Student: The target is a SnoaL-like polyketide cyclase from Chitinophaga: MTTQEKNKIIVRKFNEEFLMNGDLEVFETVVDKDFINYNFPASEDTRTITRDFIYTLHKAITNRKLTIIDMLTEGDKVVTFKTIEGTLSAPFMNATVIGSKITLKIIDIVQLRDEKYIGHWSVREVII

The starting binder is a nanobody: EVQLVESGGGLVQAGGSLRLSCVASGIDIGDYPMAWYRQPPGNERDWVATILEDRPDYADSVKGRFTVSRDNAKNTLYLQMNSLEPEDTATYYCWDLATMIWGQGTLVTVSS

The two are predicted to dock like this:
């Protein structure tokens, strides 16, 4: 199995088990201590901010469904095009209408080293 | 509408103290991680502190001098700043992690 094939499996596992279900053991195992999330303001610990952001996503969006539309690799990076659908239960990003259907349309890039996340970039569109 | 409004900034001599407040509306701050950032003149915003429930985290440069806390009944985030130094001069912002909304900022000037 190539490194790129292993990396896709890891990213799929992370999406299904941590992003969707909040499995903290998966987060701690997969996310390197030196991990940087470039979507958040400068911080000494964007790893912790990333964990806490997913906690807020779980509180704000209920009945979540993940659809991975495509997953591409180049070198040490995995690009994922996905949607997360659910019900808005508290304000999240620019969405404030509680009870509405919400869709997050996401393209992200994860950089991996030794089967661990070391970098993350994403763009997101919030659809109500 | 979600809003964050900072207050409590001002001019203070080195060694002094200030307490900043960030009043939130449109969200319940008890449900979300909240943070303080600061922007020194001519520089980018730097992280200062984050609080999730009862667990604070601090930047090394402020650890032991600054305390982040919140009062959920008042929907208000606080930053107690002690032993202020001229290098703490900045505009201080609160930031809501869930909505990624910034407040308008409150200026702190520490004179030597």
């Amino acid at each position: 199995m190539t490194t790129q094939e292993k990396n896709k499996i890891i990213v799929r596992k992370f999406n299904e088990e941590f992003l969707m279900n909040g499995d903290l053991e998966v987060f701690e195992t997969v996310v390197d201590k030196d991990f940087i999330n470039y979507n958040f303001p400068a911080s000494e610990d964007t790893r912790t901010i990333t964990r806490d952001f997913i906690y807020t996503l779980h509180k704000a969006i209920t009945n979540r469904k993940l659809t991975i539309i495509d997953m591409l690799t180049e070198g040490d990076k995995v690009v994922t095009f996905k949607t997360i659908e659910g019900t808005l239960s508290a304000p999240f990003m620019n969405a404030t209408v509680i009870g509405s259907k919400i869709t997050l349309k996401i393209i992200d890039i994860v950089q991996l080293r030794d089967e661990k996340y070391i970098g993350h970039w994403s763009v997101r569109e919030v659809i109500i | 509408e979600v809003q964050l409004v900072e207050s409590g900034g001002g001019l203070v001599q080195a060694g002094g103290s200030l307490r900043l407040s960030c009043v939130a509306s449109g969200i319940d701050i008890g449900d979300y991680p909240m943070a303080w950032y600061r922007q020194p003149p001519g520089n980018e915003r730097d992280w200062v502190a984050t609080i999730l429930e009862d667990r604070p985290d601090y930047a090394d440069s402020v650890k032991g001098r600054f305390t982040v806390s919140r009062d959920n009944a008042k929907n208000t985030l606080y930053l107690q700043m002690n032993s202020l130094e001229p290098e703490d001069t900045a505009t201080y912002y609160c930031w809501d992690l869930a909505t990624m909304i910034w407040g308008q900022g409150t200026l702190v000037t520490v004179s030597s």

Where do they meet?

Tutor: On a target helix carrying Asp52, Phe53, Tyr55, Thr56 and Lys59, and on loops carrying Phe40, Pro41 and Pro91 to Met93. The binder's CDR1 and CDR2 loops lie mainly along the helix, while CDR3 covers hydrophobic side chains. Numbering is sequential along each chain, not by an antibody scheme. All structures and binding changes here are computed, not measured.

Student: In the first trial, would binder Asp31 to Arg beat the starting design?

Tutor: Probably not; it is predicted to fall far short. Asp31, in CDR1, forms a salt bridge with target Lys59. Arginine would put two positive charges together, a plausible cause, though the variant has no reliable pose to inspect.

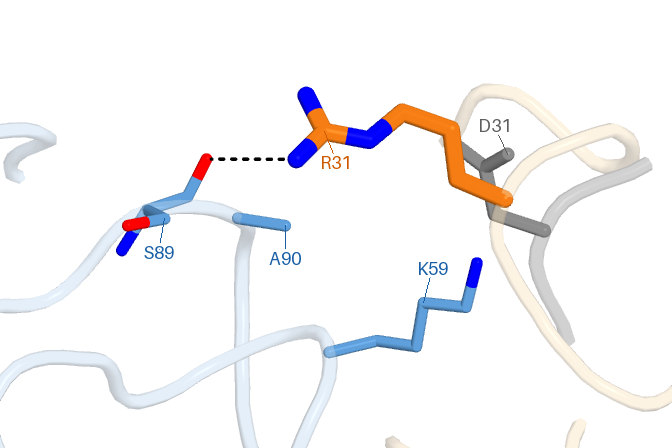
Asp31 to Arg near target Lys59 and Ala90, with the old side chain gray, the new one orange and target residues blue. The close-ups each come from a single predicted structure, whose polar contacts are dashed; only those that persist from model to model count as bonds in the text.

Student: Does Ile27 to Tyr make the binder less sticky?

Tutor: No, predicted binding is about the same. This CDR1 isoleucine rests against target Pro91, which tyrosine only grazes, so the ring seems to add nothing. Binder Arg55 also loses its salt bridge to target Asp52. Ile27 stays.

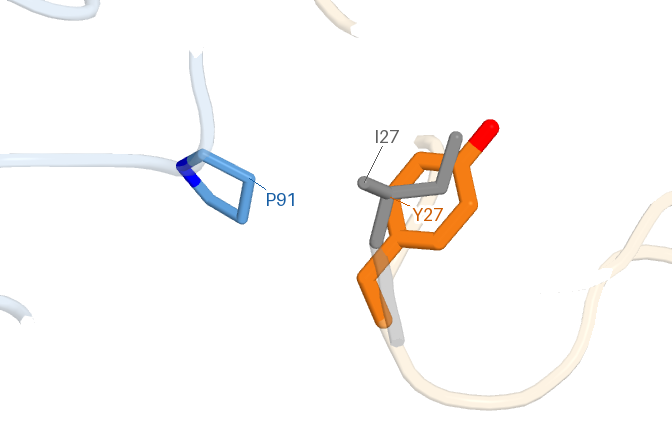
Ile27 to Tyr beside target Pro91.

Student: Should I prioritize Leu97 to Gly in CDR3?

Tutor: No, predicted binding falls. Leucine nestles among target Phe40, Ile49, Asp52 and Phe53. The variant cannot be placed with confidence, but removing the side chain probably leaves a gap in this largely hydrophobic patch.

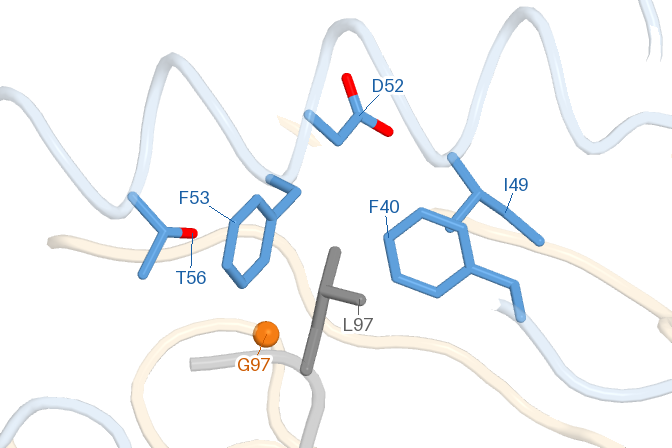
Leu97 to Gly among target Phe40, Ile49, Asp52 and Phe53.

Student: Would Arg55 to Pro with Thr99 to Ile make a stronger or weaker candidate?

Tutor: Far weaker, by prediction. Binder Arg55, in CDR2, pairs with target Asp52, and Thr99, in CDR3, touches target Pro91. Proline removes a charge and isoleucine a hydroxyl, but the new pose is uncertain and neither substitution can be blamed alone.

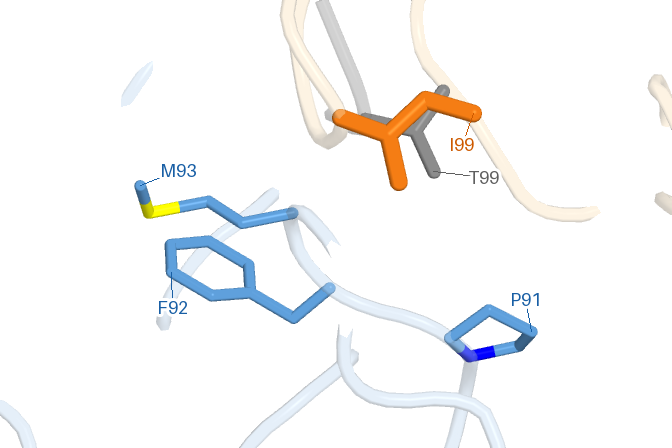
Thr99 to Ile near target Pro91, Phe92 and Met93.

Student: Would Pro33 to Val with Pro56 to Thr beat the starting design?

Tutor: Most likely, yes; predicted binding improves, making this the best design so far. In CDR1, valine keeps proline's contact with target Asp52 but drops target Thr56. Binder position 56 has no steady contact either way. Replacing prolines may relax the loops, though the contacts don't explain the gain.

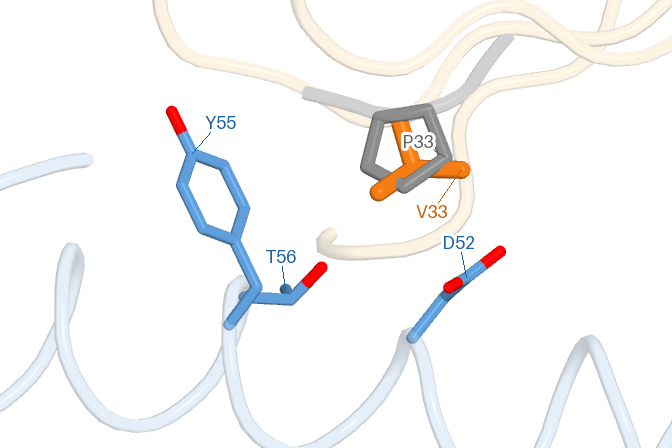
Pro33 to Val near target Asp52, Tyr55 and Thr56.

Student: Does Asp31 to Glu with Thr99 to Phe make that binder less sticky?

Tutor: Yes, far less in the prediction, with no dependable pose. Glutamate keeps the charge that pairs with target Lys59 but lengthens its reach, while phenylalanine adds bulk where threonine meets target Pro91. Either could disturb the fit.

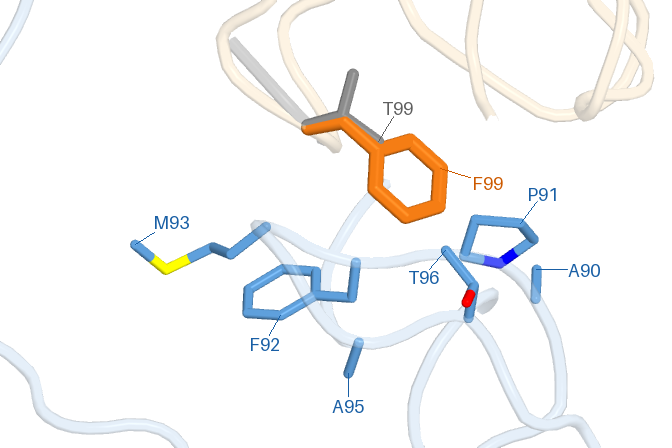
Thr99 to Phe, overlaid on the earlier design's pose, near target Pro91 and Met93.

Student: Should I prioritize Tyr32 to Thr?

Tutor: Yes, predicted binding rises, and it is carried forward. Tyrosine hydrogen-bonds to the backbone of target Pro91, whereas threonine only brushes target Tyr55 and Thr56. However, binder Gly30 and Val33 gain backbone hydrogen bonds to those two residues, so a smaller side chain may let CDR1 settle against the helix.

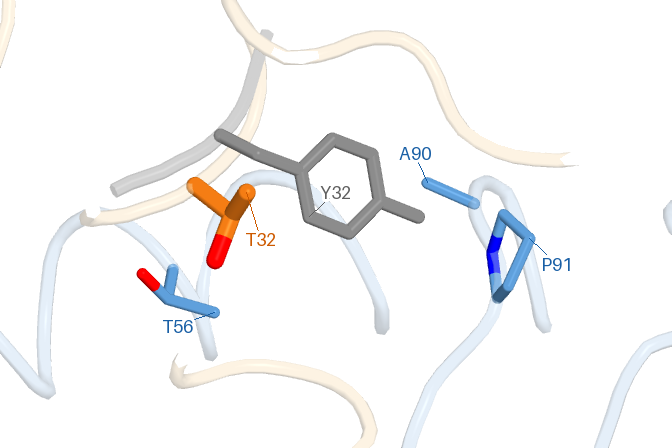
Tyr32 to Thr near target Thr56, Ala90 and Pro91.

Student: Is the binder stronger or weaker with Gly30 to Glu?

Tutor: Neither; the predictions are about level, so glycine stays. Both residues hydrogen-bond to target Tyr55 through the CDR1 backbone, and the added side chain finds no partner.

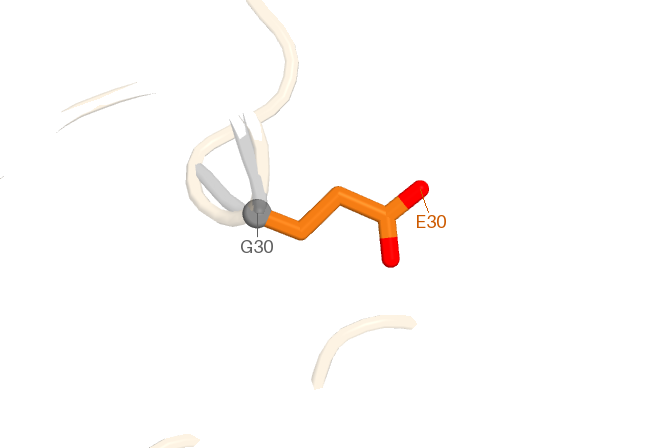
Gly30 to Glu, with no target residue close enough to draw.

Student: Would Met100 to Arg beat the best design so far?

Tutor: Probably not; they are predicted to be even. In CDR3, arginine keeps methionine's contact with target Phe40 and adds Met93, but approaches the target's positive Arg124. Extra packing and repulsion may cancel. Methionine stays.

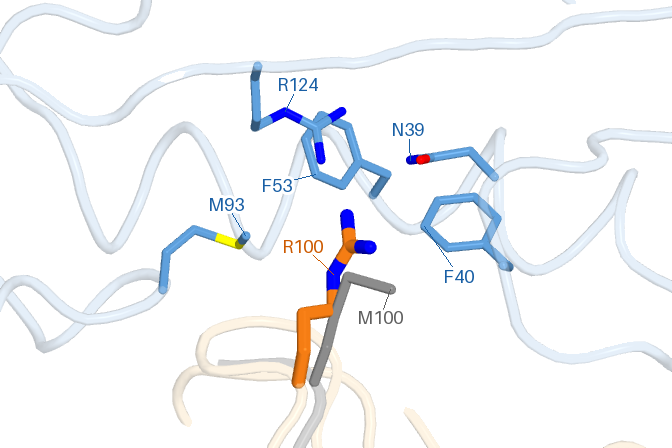
Met100 to Arg near target Phe40, Met93 and Arg124.

Student: Does Ile27 to Leu with Val33 to Gly make the binder less sticky?

Tutor: No, it is predicted to be stickier, and both are kept. Leucine preserves the contact with target Pro91, while glycine gives up valine's hold on target Asp52 and its backbone bond to Thr56. Elsewhere, binder Glu53 gains a salt bridge with target Lys59, and binder Thr50 meets target Asp52. The interface may be resettling, but neither substitution earns the credit alone.

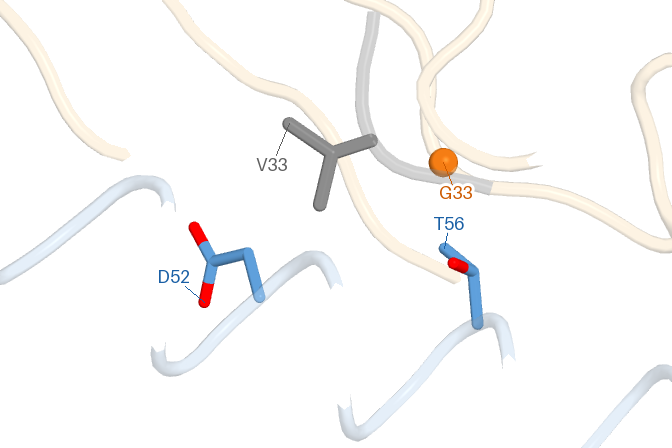
Val33 to Gly near target Asp52 and Thr56.

Student: Should I prioritize Trp95 to Phe in CDR3?

Tutor: Yes, predicted binding rises, giving a new best design so far. Tryptophan touches target Phe40, Pro41 and Ile49; phenylalanine keeps only Phe40. Yet binder Arg45, Asp46 and Leu97 now reach target Pro41, Ser43 and Ile49, respectively. The smaller ring perhaps lets them approach.

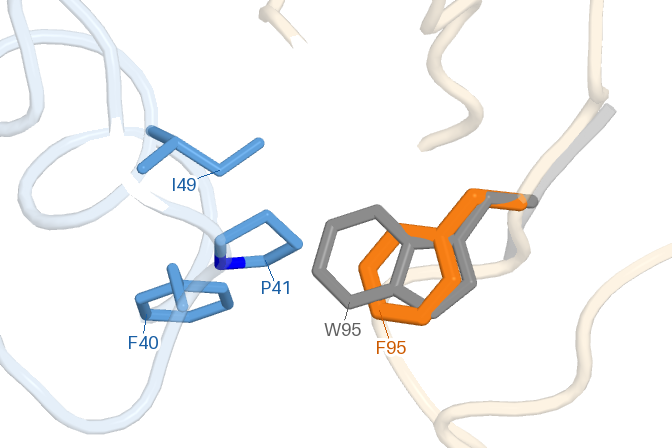
Trp95 to Phe near target Phe40, Pro41 and Ile49.

Student: Would Ala98 to Phe make a stronger or weaker candidate?

Tutor: Far weaker, by prediction. This CDR3 alanine sits against target Phe92, its backbone bonded to that of target Met93. Phenylalanine keeps the bond but trades Phe92 for target Thr56, Lys59, Ala60, Ala90 and Pro91. The ring may wedge between helix and loop: touching more need not mean fitting better.

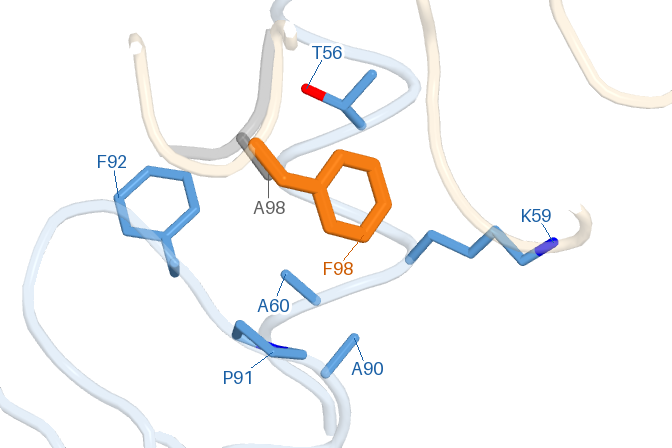
Ala98 to Phe among target Thr56, Lys59, Pro91 and Phe92.

Student: Would Thr99 to Ser with Met100 to Arg beat the best design so far?

Tutor: Probably not; predicted binding is similar, so neither is kept. Serine loses target Pro91 and just skims Met93. Arginine preserves methionine's contacts with target Phe40, Phe53 and Met93, again near Arg124. Its long hydrocarbon stem apparently stands in for methionine.

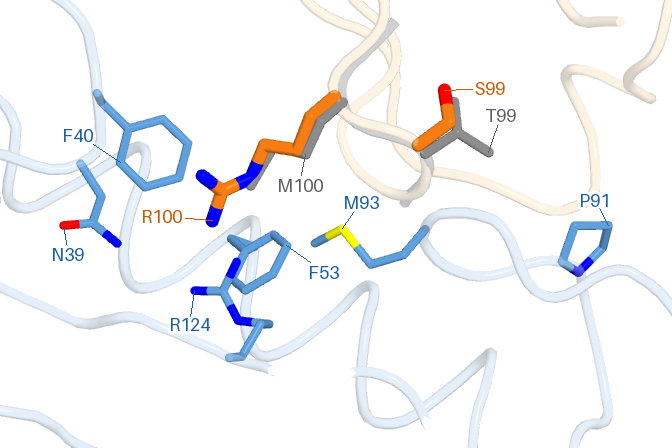
Thr99 to Ser and Met100 to Arg near target Phe40, Pro91, Met93 and Arg124.

Student: Does Leu52 to Trp in CDR2 make the binder less sticky?

Tutor: No, about equally sticky as modelled. Both side chains lie against target Asp52 and Tyr55. Binder Gly30 and Asp31 gain polar contacts with target Lys59, but binder Asp46 loses target Ser43, perhaps offsetting them. Leucine stays.

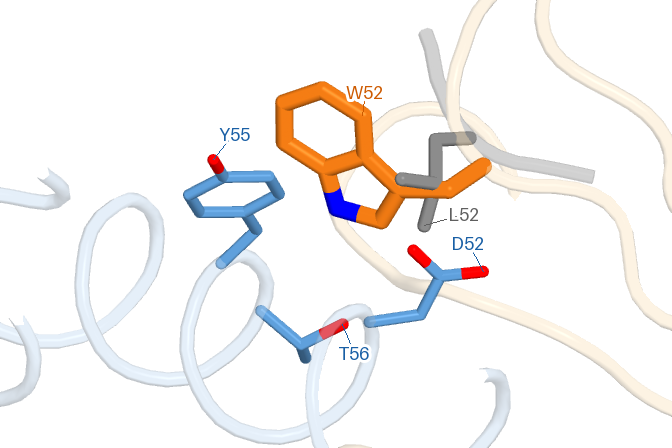
Leu52 to Trp near target Asp52 and Tyr55.

Student: Should I prioritize Leu52 to Ser with Thr99 to Phe?

Tutor: No, predicted binding falls. Serine keeps target Asp52 but loses Tyr55, while phenylalanine extends from target Pro91 to Met93 and Thr96. Lost hydrophobic cover or added bulk could be responsible; this trial cannot separate them.

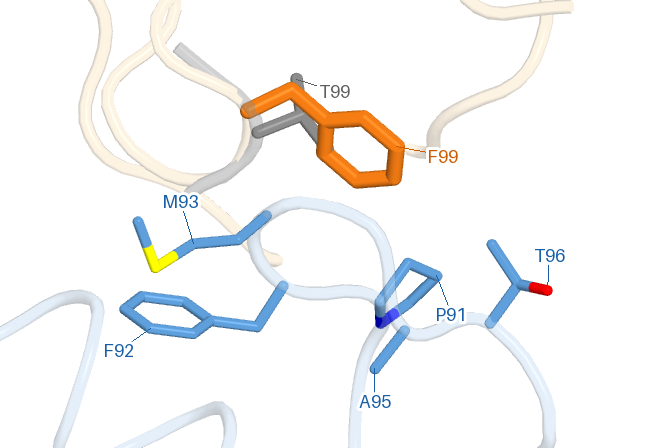
Thr99 to Phe near target Pro91, Met93 and Thr96.

Student: Is the binder stronger or weaker with Asp57 to Asn and Phe95 to Trp?

Tutor: Weaker, the prediction suggests. In CDR2, neutral asparagine loses aspartate's salt bridge to target Arg51. Tryptophan regains target Pro41, while binder Arg45 and Asp46 lose their contacts with that loop. This fits the earlier preference for phenylalanine, leaving the salt bridge's own worth unclear.

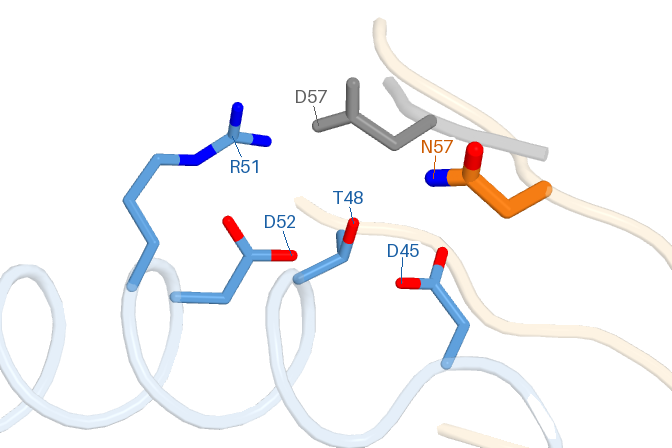
Asp57 to Asn near target Thr48, Arg51 and Asp52.

Student: Would Asp54 to Asn with Arg55 to Glu beat the best design so far?

Tutor: Probably not; they are expected to be even, so neither CDR2 substitution is kept. Position 54 loses only a glancing touch on target Tyr55. Glutamate turns a like-charge encounter with target Arg51 into a salt bridge, but sits near the target's negative Asp52, possibly exchanging one repulsion for another.

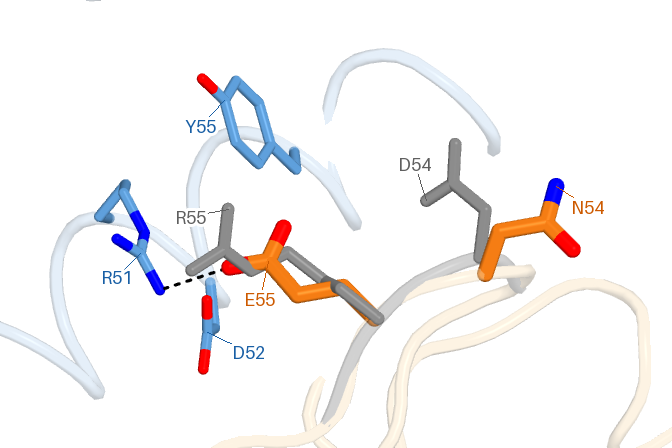
Asp54 to Asn and Arg55 to Glu near target Arg51, Asp52 and Tyr55.

Student: Does Thr50 to Tyr make the binder less sticky?

Tutor: Yes, predicted binding drops. This CDR2 threonine touches target Asp52; tyrosine adds a hydrogen bond to it and reaches target Ile49. But the pose shifts, and despite new contacts elsewhere, binder Arg45, Asp46 and Trp47 lose target Pro41, Ser43 and Thr48. The ring may push the framework out of place.

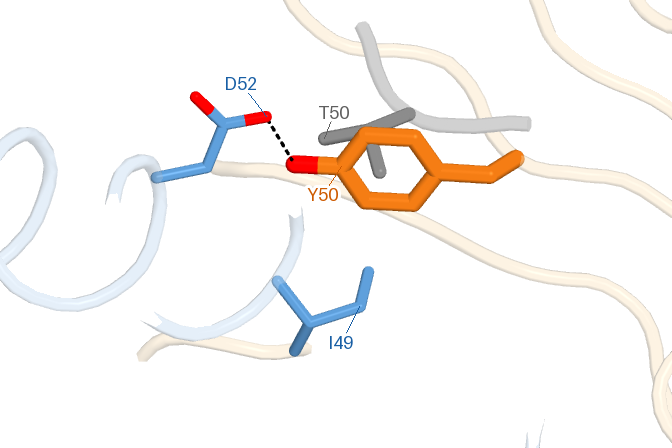
Thr50 to Tyr near target Ile49 and Asp52.

Student: Which design is best overall?

Tutor: The one carrying Ile27 to Leu, Tyr32 to Thr, Pro33 to Gly, Pro56 to Thr and Trp95 to Phe. It is predicted to bind far better than the start, with a confidently modelled interface: EVQLVESGGGLVQAGGSLRLSCVASGLDIGDTGMAWYRQPPGNERDWVATILEDRTDYADSVKGRFTVSRDNAKNTLYLQMNSLEPEDTATYYCFDLATMIWGQGTLVTVSS

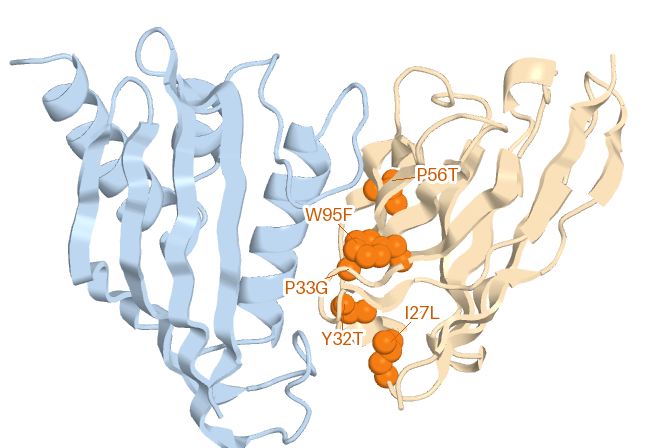
The final complex, target pale blue and binder pale orange, with side chains that differ from the start as orange spheres.

Student: So what does this target want from a binder?

Tutor: The predictions favor a largely hydrophobic CDR3: Phe95 against target Phe40, Leu97 along the helix, a small Ala98 pairing backbones with target Met93, and a long side chain at 100 over target Phe40 and Phe53. Small residues suit position 99; larger ones fare poorly, though only ever alongside another substitution. The binder's framework helps too, with Tyr37, Arg45 and Trp102 around target Pro41.

In CDR2, they favor a compact Thr50, with leucine or tryptophan at 52 covering target Tyr55. Binder Glu53 and Asp57 supply acidic partners for target Lys59 and Arg51, although neither is changed alone.

Smaller side chains are favored at binder positions 32 and 95, and possibly 33, seemingly because they let neighbors reach the target. The predictions argue against reversing the charge of binder Asp31, stripping away Leu97, or putting large rings at 50 and 98, even when those rings add contacts.